# Mutating a minibinder against alcohol dehydrogenase

The target is alcohol dehydrogenase, or possibly one domain of it, and the binder is a 77-residue miniprotein.

Target sequence: MRDRLCSKVGCAREAMSTLTYDYGDQMAALGPLGRVDDPHAHDLCAIHADRLSVPRGWVVVRHETLRA

Starting binder: SDYEITIISGYKNPKTGDVAVLAIIRDKKDPSKRVRAIFWQDPDGGYLPMKDENGNEIPESVARSLAKLVVKEYYNQ

The predicted pose of the binder on its target:
């Protein structure tokens, strides 16, 4: 069993999604938990993923889960 | 501190209190170097680790300073 934790400092919950973000496009994307070799990625638990906001002028895209 | 921090864009979710900001961070020892960094903070003080637009880690001291600015700007009312 792979235990990946939420990246929020102080959070001990299991991660359920991966946030990626792009400064050039001013966007953030939430998608399935996966291996991302991207310095601009964070693993988030369901609570923090649900609460995620972005700075003004940015967009967030929430992908439907692709869990198998 | 060794850094100058300017918030250039921010948003507080009115339902949850969660804040996201985009900041410019300038190293006072190298003023020609400035980078953008996004910062996510909870009303409880939790935050995501910071990496700048080039993928370099932002020191925790900078994150703590920015967290204080976020409190003043978005939570101090």
């Amino acid at each position: 069993m792979r235990d990946r934790l939420c990246s929020k400092v102080g959070c001990a919950r299991e991660a359920m999604s991966t946030l990626t973000y792009d400064y050039g496009d001013q966007m953030a994307a939430l998608g399935p938990l996966g291996r991302v070799d991207d310095p601009h990625a964070h693993d988030l638990c369901a609570i923090h993923a649900d609460r995620l906001s972005v700075p003004r002028g940015w967009v967030v895209v929430r992908h439907e889960t692709l869990r198998a | 501190s060794d850094y100058e921090i300017t918030i250039i864009s921010g948003y507080k979710n009115p339902k949850t209190g969660d804040v996201a900001v985009l900041a410019i961070i300038r190293d006072k020892k190298d003023p020609s170097k400035r980078v953008r960094a996004i910062f996510w903070q909870d009303p409880d003080g939790g935050y995501l680790p910071m990496k700048d637009e080039n993928g370099n880690e932002i020191p925790e001291s900078v994150a703590r300073s920015l967290a204080k600015l976020v409190v003043k700007e978005y939570y101090n009312q």

The target's site includes strand residues Leu19, Tyr21, His42 and Leu44, helical His48 and Arg51, and loops around Lys8, Tyr23 and Pro55. Every binding verdict here comes from scoring the interface of a predicted structure, so neither structures nor outcomes are measured. Each variant is built on the best design so far, called the reference, and compared with it.

## Leu48Arg

The binder's loop residue Leu48 rests against the target's Ser7, Lys8, His42 and Leu44. With arginine, computed binding drops sharply, and no reliable pose emerges. A positive charge probably suits neither the nonpolar Leu44 nor the nearby Lys8.

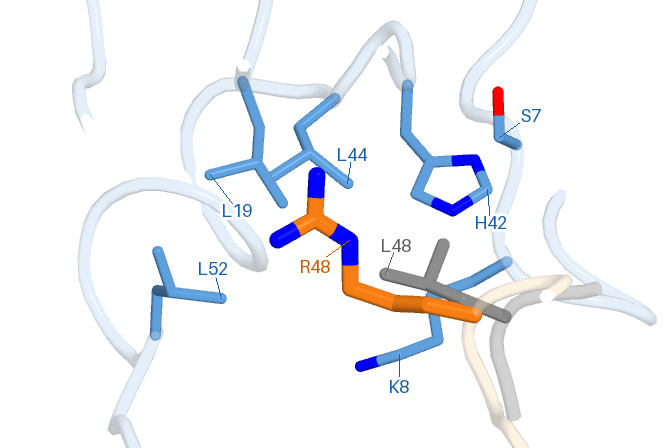
Leu48Arg laid onto the earlier pose near target Lys8, His42 and Leu44, with the old side chain gray, the new one orange and target residues blue. Here and below, any dashes link polar atoms that lie close in one sampled model; only those that persist from model to model count as bonds in the text.

## Ala20Arg

Ala20, on the binder's second strand, touches target Val54 and Pro55. This variant scores far below the reference and cannot be placed with confidence. A long, charged side chain likely doesn't fit where a methyl group meets a nonpolar surface.

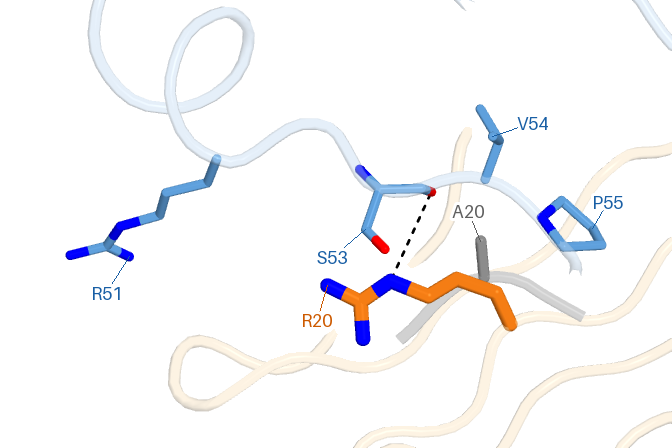
Ala20Arg beside target Arg51, Ser53, Val54 and Pro55.

## Ala20Met

Methionine replaces the same alanine against target Val54 and Pro55. Computed binding falls steeply. Met20 reaches target Ser53 and Pro55 but loses Val54, and binder Ser9 loses its hydrogen bond to target Arg56's backbone. Since methionine is uncharged, size looks like the problem.

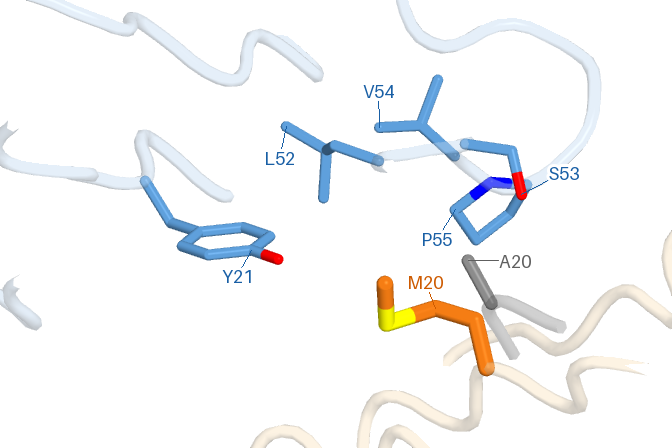
Ala20Met with target Ser53, Val54 and Pro55.

## Ala20Leu

Next, leucine takes alanine's place by target Val54 and Pro55. It scores below the reference. Leu20 keeps only Val54, while binder Thr16 and Asp18 stop packing against target Arg51. The extra bulk may push this strand out of position.

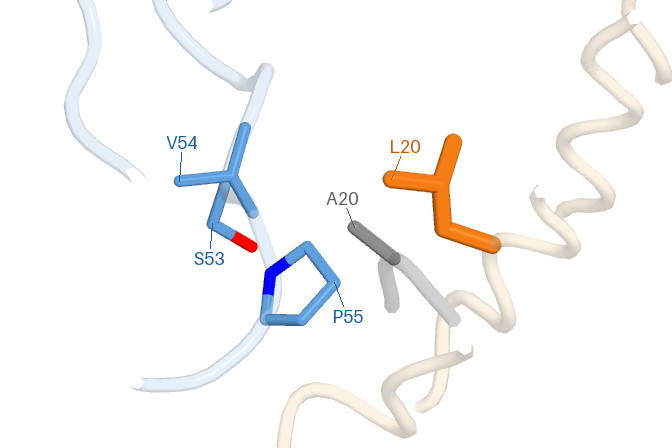
Ala20Leu next to target Ser53, Val54 and Pro55.

## Tyr47Asn

The binder's loop residue Tyr47 packs against target Val9, and their backbones share a hydrogen bond. Computed binding goes down with asparagine. The hydrogen bond survives but the packing disappears, suggesting that the ring usefully covers the valine.

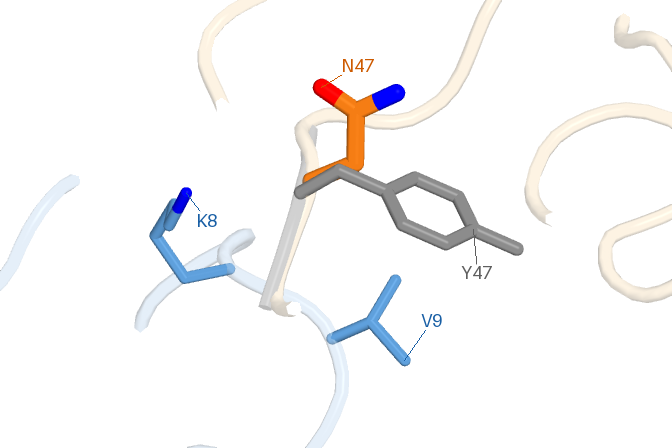
Tyr47Asn near target Lys8 and Val9.

## Ala37Tyr

Ala37, on the binder's third strand, only grazes target Tyr23. The variant scores level with the reference, which stays. Tyrosine makes no closer contact, so its ring probably adds little to the interface.

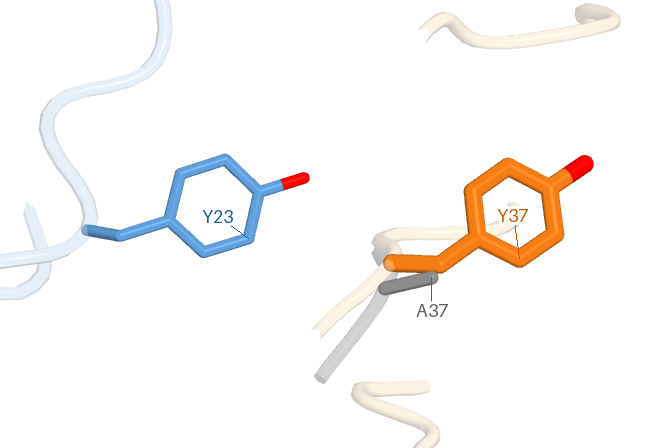
Ala37Tyr and target Tyr23.

## Asp18Lys and Leu48Trp

Asp18, on the binder's second strand, forms a salt bridge with target Arg51, while Leu48 lies against target Ser7, Lys8, His42 and Leu44. Computed binding goes far down, leaving no trustworthy pose. Lysine could repel Arg51 and tryptophan could crowd its site, but the effects can't be separated.

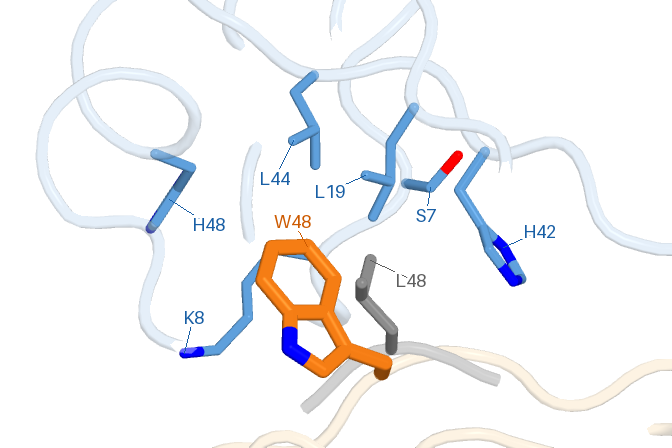
Leu48Trp among target Ser7, Lys8, His42 and Leu44.

## Asp52Gln

The binder's loop residue Asp52 hydrogen-bonds through its backbone to target His40. Computed binding holds steady, and the reference stays. Gln52 loses that bond and merely brushes target Tyr23, so the bond seems dispensable.

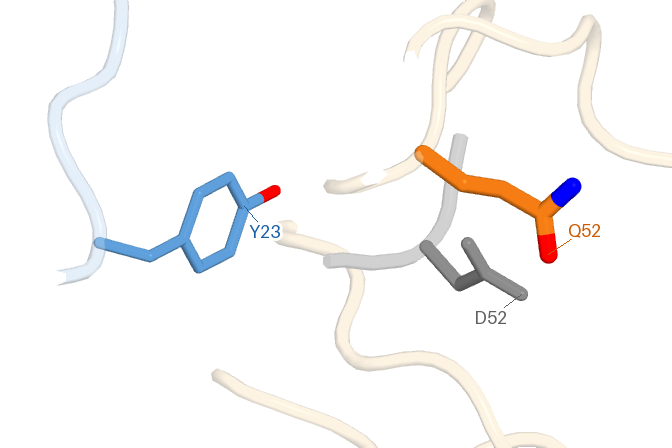
Asp52Gln near target Tyr23.

## Ile38Trp

On the binder's third strand, Ile38 contacts target Tyr21, Tyr23, Pro55 and Trp58, with a backbone hydrogen bond to Tyr23. Tryptophan scores about the same and isn't kept. It retains those contacts, extends to target residues including Leu19, Ala28 and Val54, and hydrogen-bonds to Ser53's backbone. Binder Tyr11 meanwhile loses target Ser53 and Pro55, which may offset the gain.

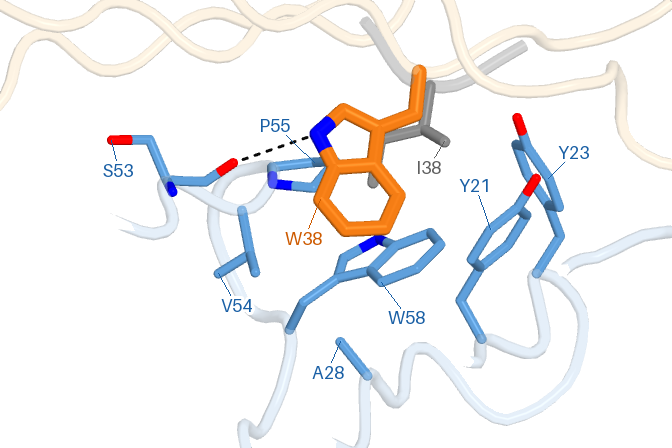
Ile38Trp with target Tyr21, Tyr23, Pro55 and Trp58.

## Leu48Ile and Pro49Ile

In the binder's loop, Leu48 touches target Ser7, Lys8, His42 and Leu44, and Pro49 packs against His42 and makes a backbone hydrogen bond to it. Computed binding barely moves, so the reference stands. Ile48 keeps only Lys8, and Ile49 skims Ser7 and His42. The loop apparently tolerates medium-sized nonpolar replacements.

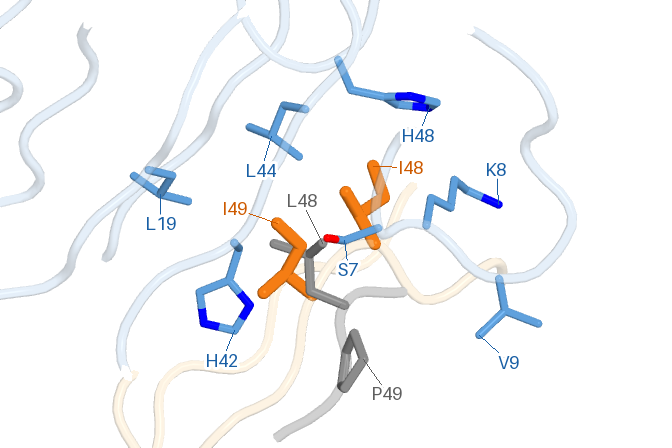
Leu48Ile and Pro49Ile near target Ser7, Lys8, His42 and Leu44.

## Glu4Asp

Glu4, on the binder's first strand, has no persistent target contact. Computed binding goes up, and this becomes the reference. Asp4 makes no lasting contact either. Elsewhere, binder Trp40 gains target Lys8 and Leu44, while binder Tyr11 leaves target Ser53 and Pro55. Similar shifts occur in variants with unchanged scores, so the contacts don't explain the gain.

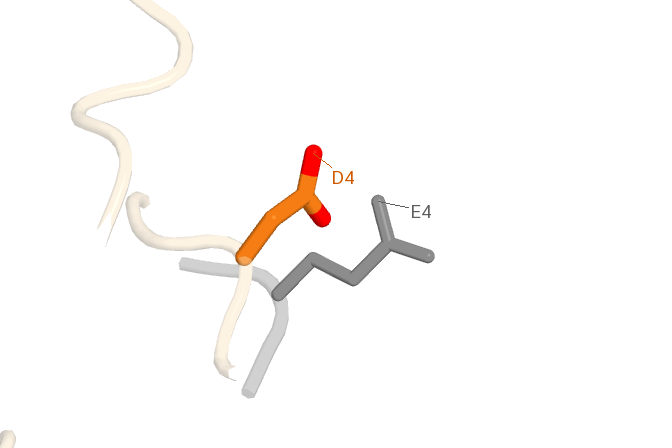
Glu4Asp, with no target residue close enough to draw.

## Tyr11His and Arg64Leu

Tyr11, on the binder's first strand, now lies against target Arg56, while Arg64 in the binder's helix has no steady partner on the target. The pair scores above the reference and is carried forward. His11 still touches Arg56, and Leu64 stays off the interface. Binder Thr16 regains target Arg51, though Ser9 loses its bond to target Arg56. Neither mutation can be credited alone.

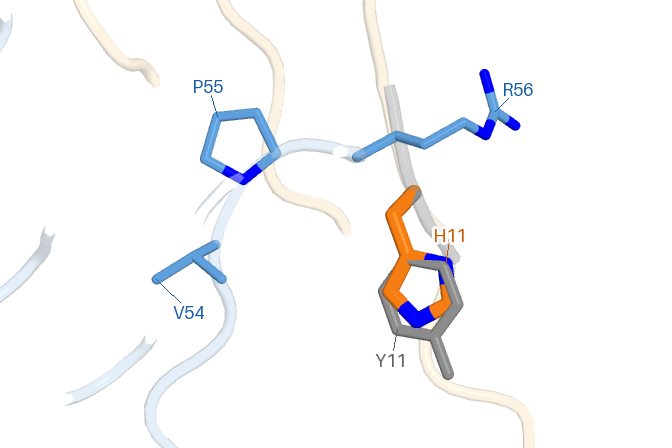
Tyr11His beside target Val54, Pro55 and Arg56.

## Asn13Asp

Asn13, on the binder's first strand, makes only glancing contact with target Ser53. Computed binding is essentially unchanged, and the mutation is set aside. Aspartate remains just as peripheral, with no evident partner for its charge.

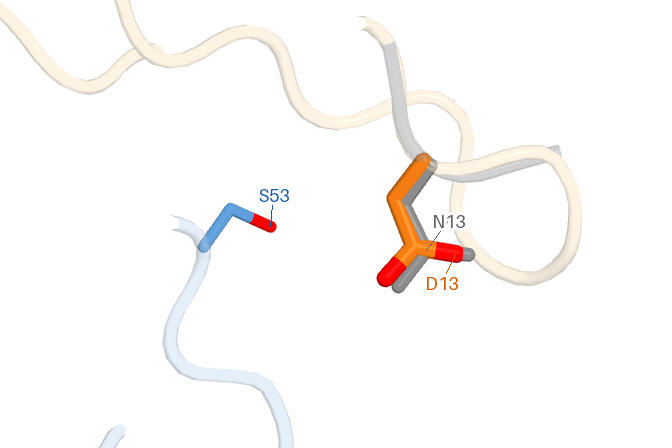
Asn13Asp and target Ser53.

## Val21Phe

Val21, on the binder's second strand, scarcely reaches target Pro55. The variant scores on a par with the reference and isn't adopted. Phenylalanine engages no further, probably because neighboring strand residues point opposite ways, and positions 20 and 22 face the target.

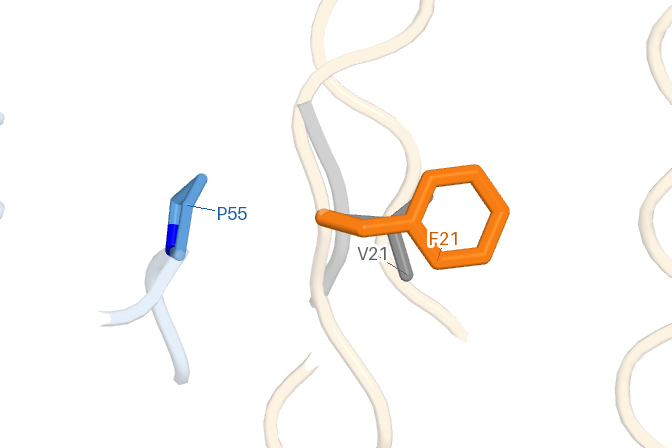
Val21Phe near target Pro55.

## Ala20Gln and Arg36Tyr

Binder Ala20 now touches target Ser53, Val54 and Pro55, and Arg36, on the third strand, leans on target Tyr23. Together the mutations score far below the reference. Both positions keep their partners, and Gln20 adds a hydrogen bond to Ser53, but binder His11 and Thr16 lose their packing. Crowding at position 20 would fit the earlier variants, although Tyr36 may contribute.

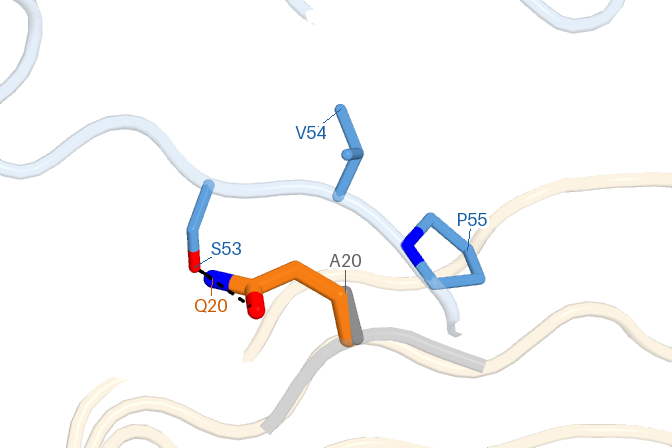
Ala20Gln against target Ser53, Val54 and Pro55.

## Asp42Glu

The binder's loop residue Asp42 forms a salt bridge with target Lys8 and a hydrogen bond with target His48. Computed binding stays about level, leaving the reference in place. The longer glutamate keeps both and adds a salt bridge to target Arg51. Water competes for exposed charges, which may limit the benefit.

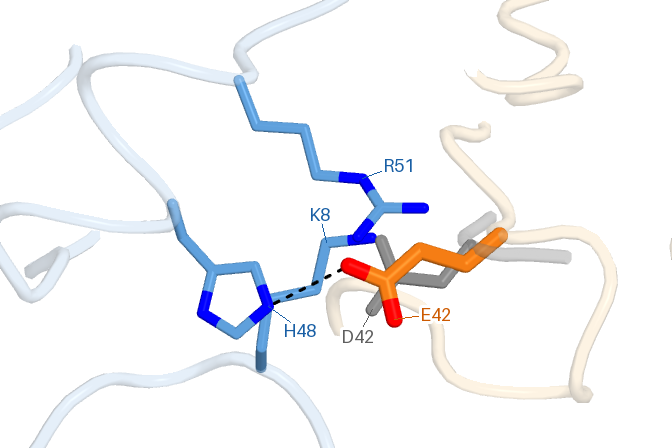
Asp42Glu with target Lys8, His48 and Arg51.

## Val71Lys

Val71 sits in the binder's helix without steady target contact. Lysine scores above the reference and is kept. It also stays off the interface, while binder Pro49 regains its backbone hydrogen bond to target His42 and binder Asp42 loses its bond to target His48. The effect is presumably indirect, and these contacts offer no clear cause.

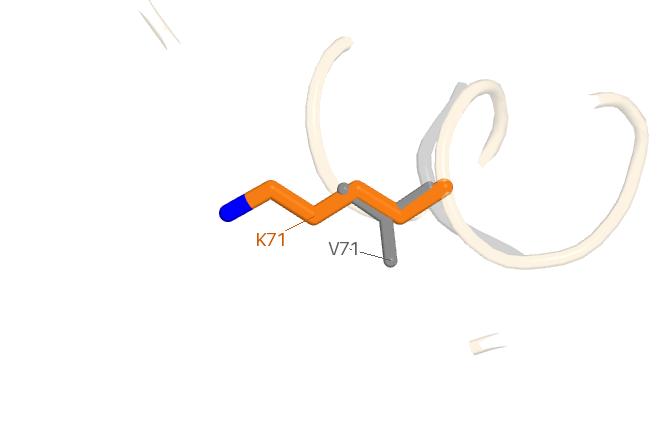
Val71Lys, with no target residue near enough to show.

## Gly46Leu and Tyr47Arg

In the binder's loop, Gly46 lightly touches target Lys8, and Tyr47 both packs against target Val9 and shares a backbone hydrogen bond with it. Computed binding goes down. Leu46 only brushes the target, and Arg47 keeps the bond but loses the packing. That echoes Tyr47Asn, though replacing glycine could also matter.

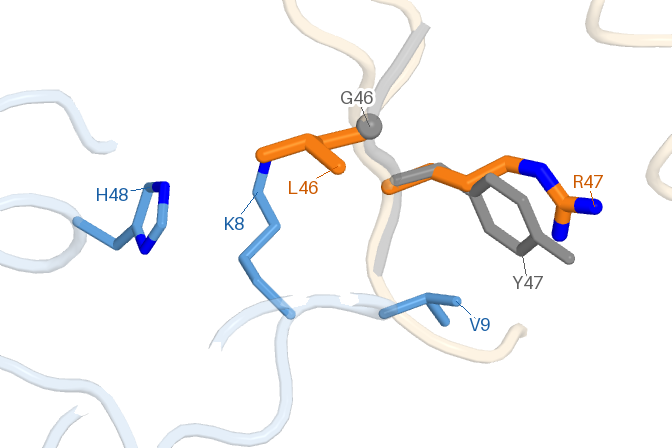
Gly46Leu and Tyr47Arg near target Lys8, Val9 and His48.

## Gly46Trp

Here only Gly46, with its faint contact to target Lys8, changes. The variant scores below the reference. Trp46 gains a backbone hydrogen bond to Lys8 and packs against target Gly10 and Cys11, so its contacts don't account for the decline. The loop may need a backbone shape that glycine adopts more easily.

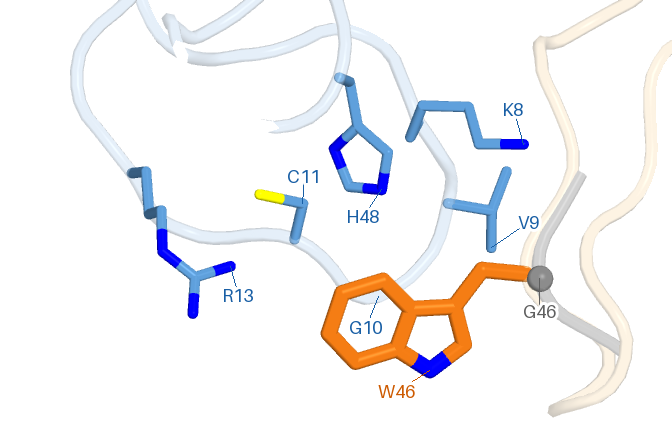
Gly46Trp beside target Lys8, Val9, Gly10 and Cys11.

## The resulting design

The best design carries Glu4Asp, Tyr11His, Arg64Leu and Val71Lys. Its computed binding is far above the starting binder's, and its interface is predicted with confidence.

Final binder: SDYDITIISGHKNPKTGDVAVLAIIRDKKDPSKRVRAIFWQDPDGGYLPMKDENGNEIPESVALSLAKLVKKEYYNQ

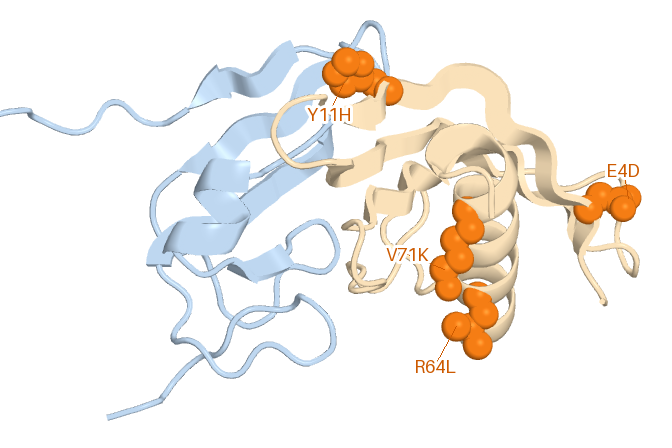
The final complex, with the target pale blue, the binder pale orange and side chains that differ from the start as orange spheres.

## What this target wants from a binder

The predictions favor a largely nonpolar binding face. Binder Leu22 and Ile38 cover the target's patch of Tyr23, Pro55 and Trp58, and position 38 also tolerates tryptophan. Binder Trp40, never mutated here, lies among target Lys8, Leu44, His48, Arg51 and Leu52. At the edges, binder Asp18 pairs its negative charge with target Arg51, and His11 rests on target Arg56.

At binder position 20, against target Ser53, Val54 and Pro55, small alanine is favored, and every variant with something larger scores lower. In the binder's loop, the predictions prefer glycine at 46, tyrosine's ring at 47 over target Val9, and a medium-sized nonpolar residue at 48.

They argue against bulk at 20 or 46, losing the ring at 47 and arginine at 48. Extra contacts alone don't reliably raise computed binding. Of the retained mutations, only Tyr11His touches the target, so positions away from the interface are worth exploring too.